The target is a phosphatase from Pseudoalteromonas.

Target sequence: MEHFCDLTAYHGVIFDMDGTLVDSDIALAKAIAPWCKMHDLDLDMVLSEGRGIRFEDFISRFVPHLDIHKEVKSLEGSEAVFADNVCEVAGANTFIRHLNQLQLPWVLATSADRENAVNRMQNSDLPVPSTMVTAEDVQRGKPDPEPFVIAASKLGVSSSACLVFEDSDAGVKGALAAGCDVVVVGSFCQLAHPNIVARVSDYNAWNEVLSAKVNTCKN

Starting nanobody sequence: QLQLVESGGGLVQPGGSLRLSCEASGFTFSESPMYWYRQAPGKQRELVAFISAAGSTYYADSVKGRFTISRDNAKNTVYLQMNSLRPEDTAIYYCVTGLRRRGRGYEYWGKGTPVTVSS

Structure prediction before any mutation:
Amino acid sequence: MEHFCDLTAYHGVIFDMDGTLVDSDIALAKAIAPWCKMHDLDLDMVLSEGRGIRFEDFISRFVPHLDIHKEVKSLEGSEAVFADNVCEVAGANTFIRHLNQLQLPWVLATSADRENAVNRMQNSDLPVPSTMVTAEDVQRGKPDPEPFVIAASKLGVSSSACLVFEDSDAGVKGALAAGCDVVVVGSFCQLAHPNIVARVSDYNAWNEVLSAKVNTCKN
Amino acid sequence: QLQLVESGGGLVQPGGSLRLSCEASGFTFSESPMYWYRQAPGKQRELVAFISAAGSTYYADSVKGRFTISRDNAKNTVYLQMNSLRPEDTAIYYCVTGLRRRGRGYEYWGKGTPVTVSS
């Protein structure tokens, strides 16, 4: 088993944002807690069951009696209030620099809306890609493969040629259904699949390997 | 030996229909995602339709509502039903799948089948 996969074997990289590039756990918990109280919902249940999916998909599944449009706008607004409570997943910025040095194109595929995605990337001091797939860009969110198929299309490649970084069950399922190989970030997702090619807690160990490969093997 | 063989292309008038087929061999078709791409003269290749192993589909906005992708795992075949054809659908249509070989992901492309929509 390889500790890390060979990045040069892929034609593109697709990143999830929350829990993958951005540590947003505190910000999301703060943003969602008042909404949970208002609707008598358990915050821990909402944060776990909603991990990786769009607000509209969570509401449609678990609280379908609510006005989805109204509640999504409220939740997105609350997220903006706590946008400063984020940071990069350790080593994410350096890892992106390695991808850019390898000329390996990358894109976001996030269940967040576009405004909050841009804000969280900026407030984590991460580069904001010109191309991203957000909640507004899909008819069906994660775990449907659509976000990853669209993301690969925006990179100009098939999704089967892409490596996906994901932290959630929904995101991993969507990426696998799209034909991608997957790196699982963090410890939340425990799914087993042959196309999960690595599991990492953060990017620090991989960054060390990439930095040490000056004048690497010619094979 | 891996193969993707497209058929069903041809000349058709605007508003007409065609059904493309792609017969696959040399890999586990039932576990593989399948794609239709097209390339018009002087343009970049674009994704037209996608179908996952489980049957989830995706369509480019330019063809949504007019084209339908489907698969028959018993025949190792993916189809593209093209209705209400327009001149801008004129292109070479390619069947594509993703493969892994020695830890590497590859796109494998068929040779393509030409479609011309013209009066």

All structures and binding effects described here were predicted by computation, and none was measured in a laboratory.

The first mutant combined Y35->R + Y58->N. In CDR1, Y35 lay against target S158 and S160 and hydrogen-bonded to S159 and S160, while Y58 in CDR2 covered target E146, V149 and I150. The mutant ranked far lower than the starting design, which remained the template for further substitutions. No reliable binding pose emerged. Losing the aromatic surfaces may have been responsible, but the effects of the two substitutions could not be separated.

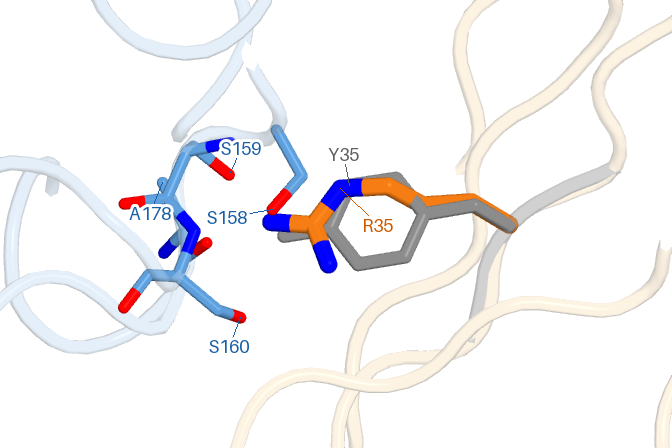
Y35->R is overlaid on the template pose near target S158, S159 and S160, with the old side chain gray, the new one orange and target residues blue. These views use one predicted model apiece and draw its polar contacts as dashes; a bond that most other predictions lack is treated as absent in the text.

S52->K changed a CDR2 serine that only grazed target A177. The calculation strongly disfavored it and could not place the nanobody with confidence. A long, charged lysine probably did not fit where a small serine had sat close to the target.

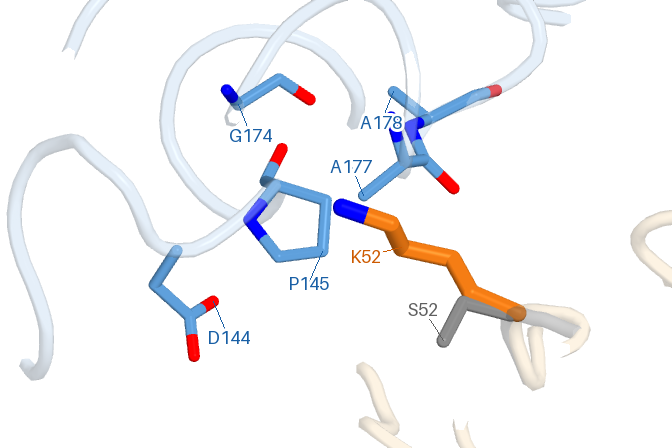
S52->K is overlaid on the template pose near target D144, P145 and A177.

In CDR3, R100->V replaced an arginine that rested against target D181 and formed a salt bridge with it. This mutant scored far below the template, and its pose was uncertain. Valine has neither the reach nor the charge to pair with an aspartate, which likely explained the loss.

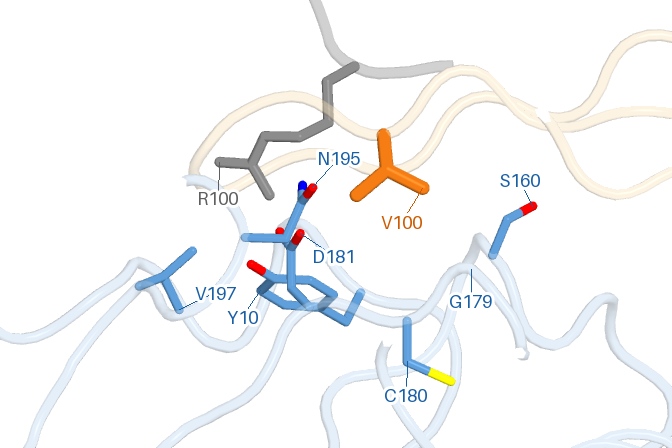
R100->V is shown with target G179, C180, D181 and N195.

Y58->V + E107->L altered the CDR2 ring lying on target E146, V149 and I150, along with a CDR3 glutamate that hydrogen-bonded to target S158 and touched A161. The pair was predicted to be severely damaging. No dependable complex was obtained. Valine covers less surface than tyrosine and leucine's side chain cannot form hydrogen bonds, so either could have contributed.

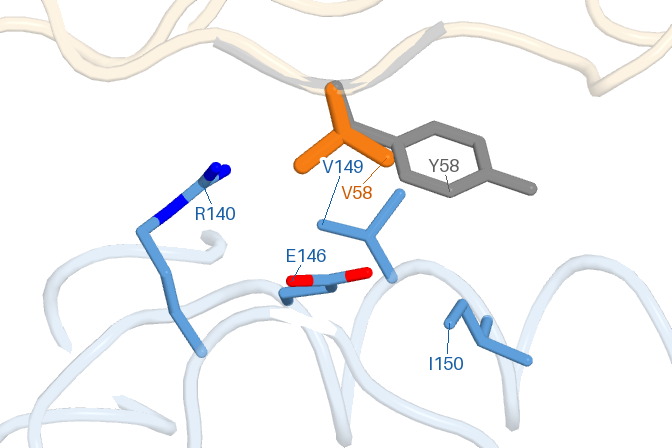
Y58->V is overlaid on the template pose beside target E146, V149 and I150.

R100->W + E107->S changed the CDR3 partners of target D181 and S158, respectively. The mutant ranked far lower and had no well-defined pose. Tryptophan's bulk presumably could not stand in for arginine's charge, and serine may have been too short to make the glutamate's bonds.

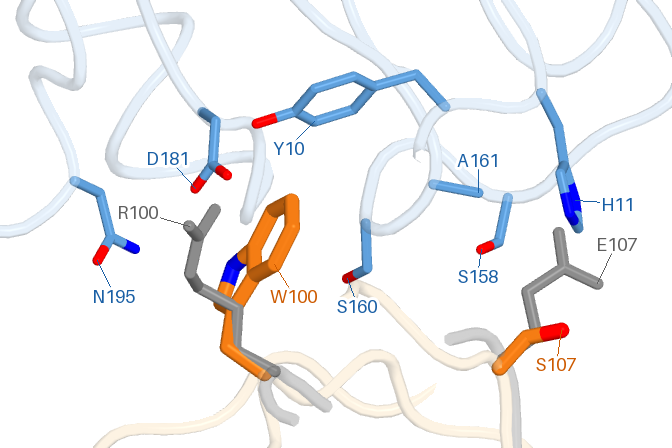
R100->W + E107->S is overlaid on the template pose near target S158, A161 and D181.

R104->G removed a CDR3 side chain that leaned on target A9. This mutant scored above the starting design and became the template. G104 only brushed target A9 and Y10, and binder P33 eased away from target G179. These contacts did not explain the gain, although glycine may have let the loop adopt a less strained shape.

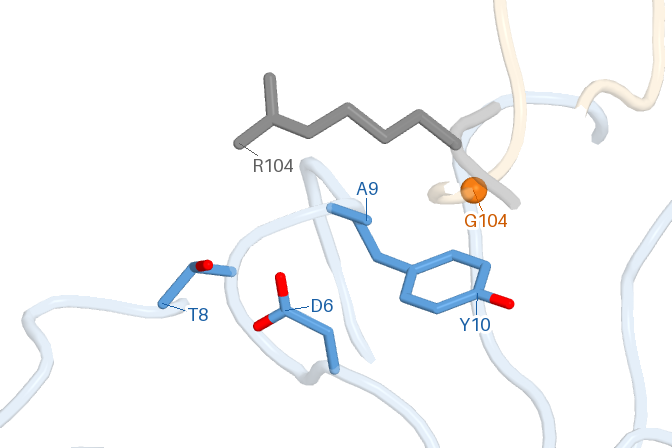
R104->G is shown beside target D6, T8, A9 and Y10.

With G104 in place, F50->G + Y58->F changed two aromatic residues of CDR2. F50 sat against target P145, V149 and A178, and Y58 against the adjoining E146, V149 and I150. The combination was heavily disfavored, leaving no trustworthy pose. Stripping the F50 ring from a hydrophobic patch seemed the likelier cause, but the loss of the Y58 hydroxyl was not tested alone.

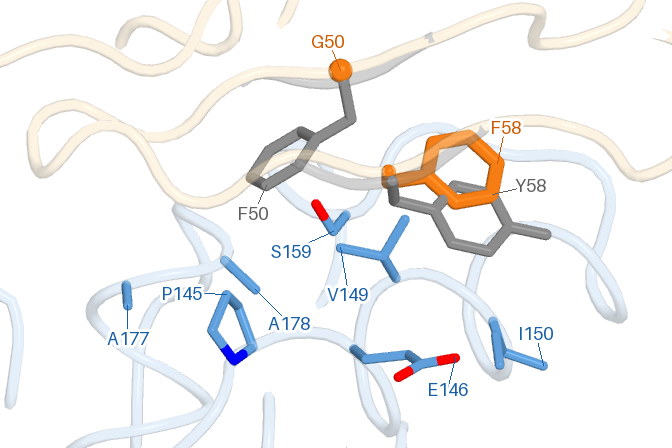
F50->G + Y58->F is overlaid on the template pose near target P145, V149, I150 and A178.

R100->L + Y106->N replaced the arginine paired with target D181 and a CDR3 tyrosine in faint contact with target S160. The result scored far below the template. L100 merely skimmed target N195, and N106 had no lasting contact. Hydrogen bonds appeared from binder Y35, G104 and G105 to target A178, D181 and A9, respectively, but apparently did not compensate. The missing arginine was a plausible cause, given the result of R100->V.

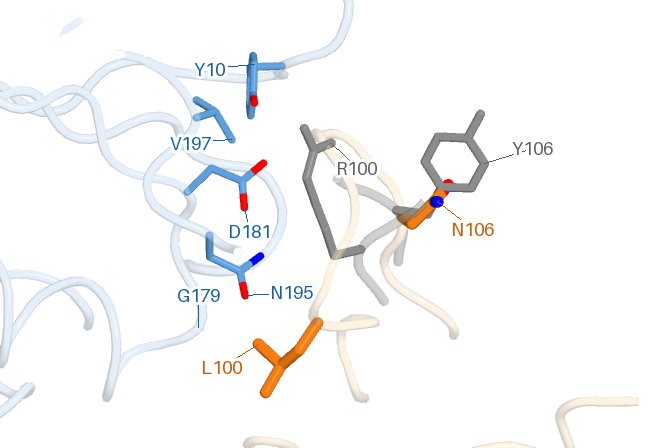
R100->L + Y106->N is shown with target Y10, G179, D181 and N195.

G103->H added a side chain at a CDR3 position that lightly touched target A9. It was predicted to be tolerated, ranking about level with the template, and was not kept. The histidine made only glancing contact with target D6 and A9, probably too little to matter.

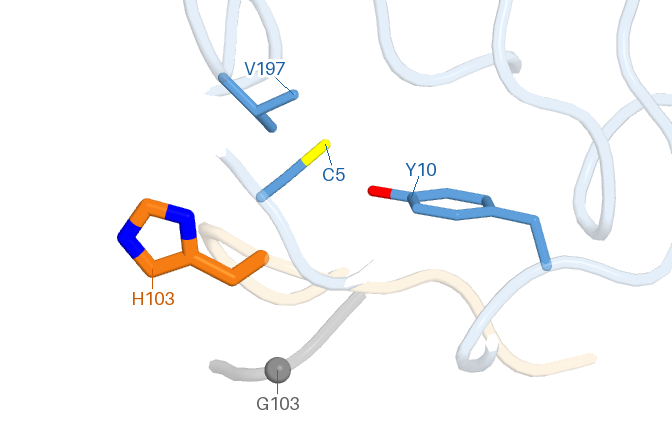
G103->H is shown near target C5, Y10 and V197, with the template overlaid on the mutant's pose.

In CDR1, P33->T replaced a proline that was now in loose contact with target S160 and G179. The mutant ranked far lower and could not be placed reliably. Such light contacts hardly accounted for the drop, so proline's rigid ring may have mattered for holding the loop's shape.

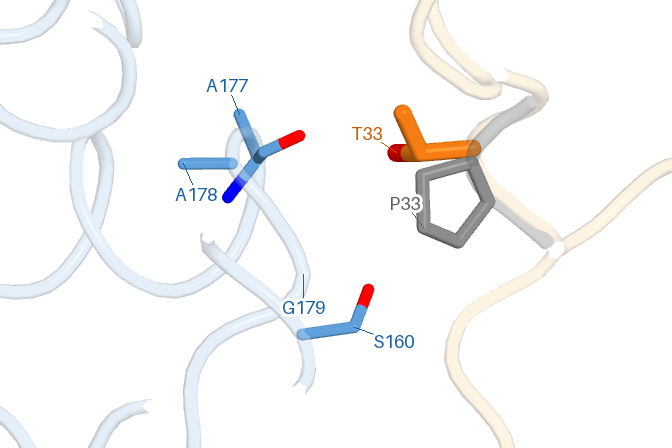
P33->T is overlaid on the template pose beside target S160, A178 and G179.

R102->Y + G103->H changed neighboring CDR3 residues, of which R102 had no persistent target contact and G103 grazed target A9. The calculation favored this mutant, and it became the template. Y102 made no steady contact either, but H103 now hydrogen-bonded to the backbone of target P194 and lay against V197. Binder P33 settled back onto target G179, while binder Y35 and R100 gained bonds to the backbones of target A178 and C180, respectively. Because G103->H alone had been neutral, the tyrosine seemed necessary for the gain, perhaps by reshaping the loop and redirecting the histidine.

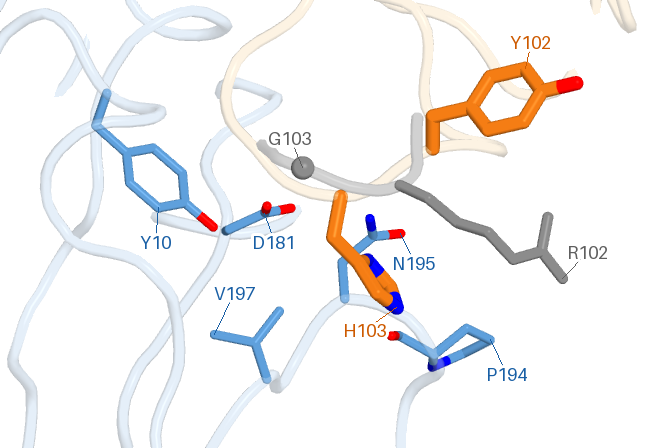
R102->Y + G103->H is shown near target P194, N195 and V197, with the previous template overlaid on the mutant's pose.

R101->G removed another CDR3 arginine with no stable partner on the target. It scored below the template. G101 also made no lasting contact, but binder R100 lost its packing against target G179 and its backbone bond to N195, and binder H103 lost its bond to target P194. A glycine here may have loosened the loop that positioned these neighbors.

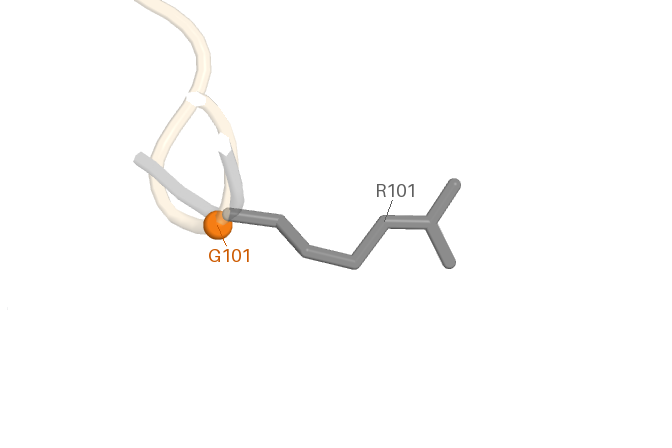
R101->G is shown with no target residue near enough to be drawn.

A54->D + Y106->N paired a CDR2 position lacking steady target contact with the CDR3 tyrosine that brushed target S160. The pair was predicted to be advantageous, and both substitutions entered the template. D54 still had no regular partner, whereas N106 formed a backbone-to-backbone hydrogen bond with target S160. Asparagine may have let the main chain approach more closely, though a contribution from D54 could not be excluded. Y106->N had earlier accompanied R100->L, a reminder that a low-ranking pair does not rule out both of its members.

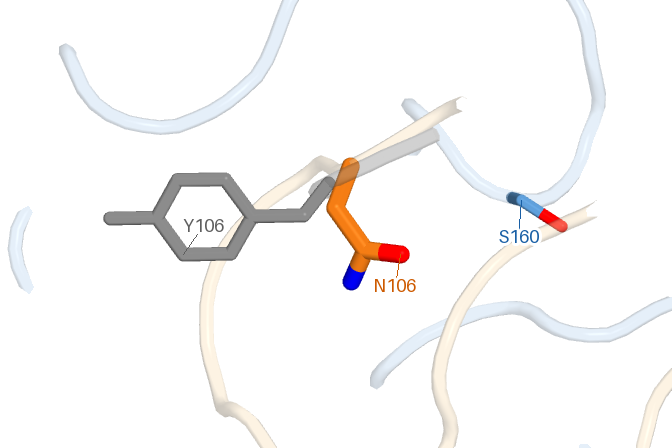
Y106->N is shown beside target S160.

Next came R100->L + G104->Y. By this stage R100 hydrogen-bonded to the backbones of target L176, G179 and C180 and also engaged N195, while the G104 backbone bonded to target Y10 and D181. The mutant ranked far below the template and gave no convincing pose. Leucine could not supply arginine's side-chain bonds, and tyrosine may have crowded the loop, but the share of each was unknown.

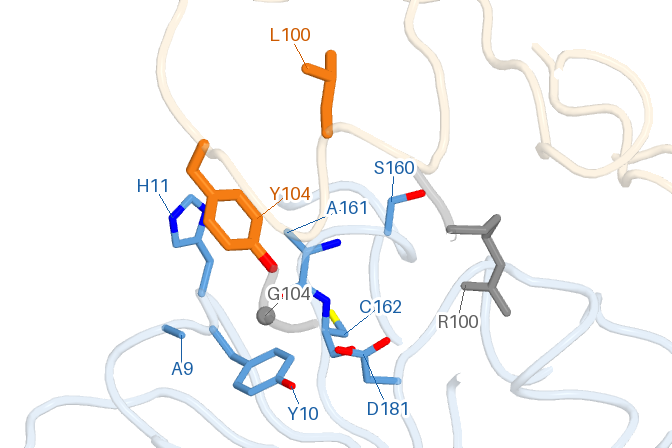
R100->L + G104->Y is overlaid on the template pose near target A9, Y10, S160 and D181.

Y102->H exchanged a CDR3 ring in marginal contact with target D181 and N195 for a smaller one. The calculation strongly disfavored it. H102 bonded to the backbone of target P194, and binder E107 gained contact with target S158. However, binder H103 lost its own bond to P194, and binder R100 lost its bonds to target L176 and N195. The new histidine appeared to take over its neighbor's partner and shift the loop.

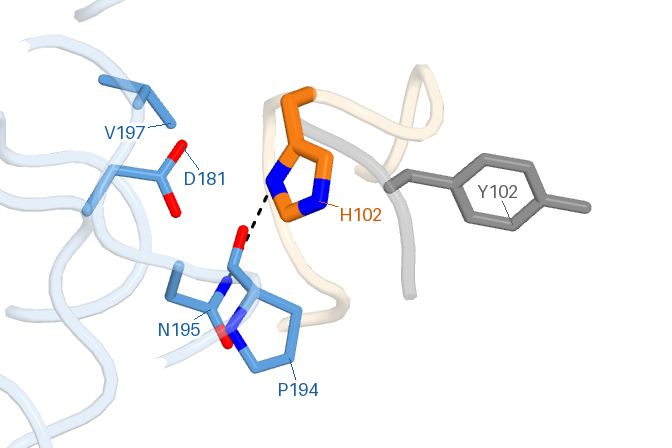
Y102->H is shown with target D181, P194, N195 and V197.

N106->T altered the CDR3 residue whose backbone paired with that of target S160. This mutant ranked lower than the template. T106 kept only a light touch on S160, and the backbone bond between binder G105 and target A9 disappeared. Threonine branches close to the main chain and may have suited the local conformation less well than asparagine.

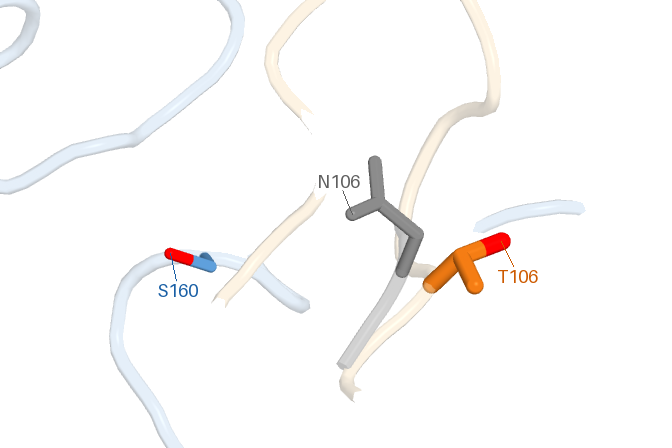
N106->T is shown beside target S160.

The best design overall carried A54->D + R102->Y + G103->H + R104->G + Y106->N. It ranked far higher than the starting nanobody, and its interface was predicted with confidence.

Final sequence: QLQLVESGGGLVQPGGSLRLSCEASGFTFSESPMYWYRQAPGKQRELVAFISADGSTYYADSVKGRFTISRDNAKNTVYLQMNSLRPEDTAIYYCVTGLRRYHGGNEYWGKGTPVTVSS

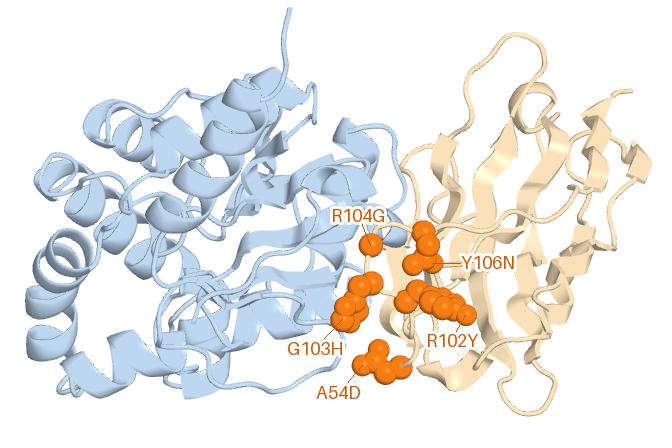
The final complex is shown with the target pale blue, the binder pale orange and the side chains that differ from the start as orange spheres.

For this target, the predictions favored keeping an aromatic core: binder F50 and Y58 over the largely hydrophobic target patch of P145, V149, I150 and A178, and binder Y35 on target S158 to S160, supported by framework Y37 and the binder's polar E107. They also favored arginine at binder position 100, where a long hydrogen-bond donor could reach the target backbone at L176, G179 and C180. Every mutant with a hydrophobic residue there ranked far lower.

Further along CDR3, the preferred arrangement was Y102 beside H103, which reached target P194 and V197, followed by G104, G105 and N106, whose backbones bonded to target A9, Y10, S160 and D181. The calculations argued against shrinking the core aromatics, although these were changed only in double mutants. They also disfavored threonine at binder position 33 or 106, lysine at 52, glycine at 101 and histidine at 102, so a side chain with little target contact was not necessarily free to change.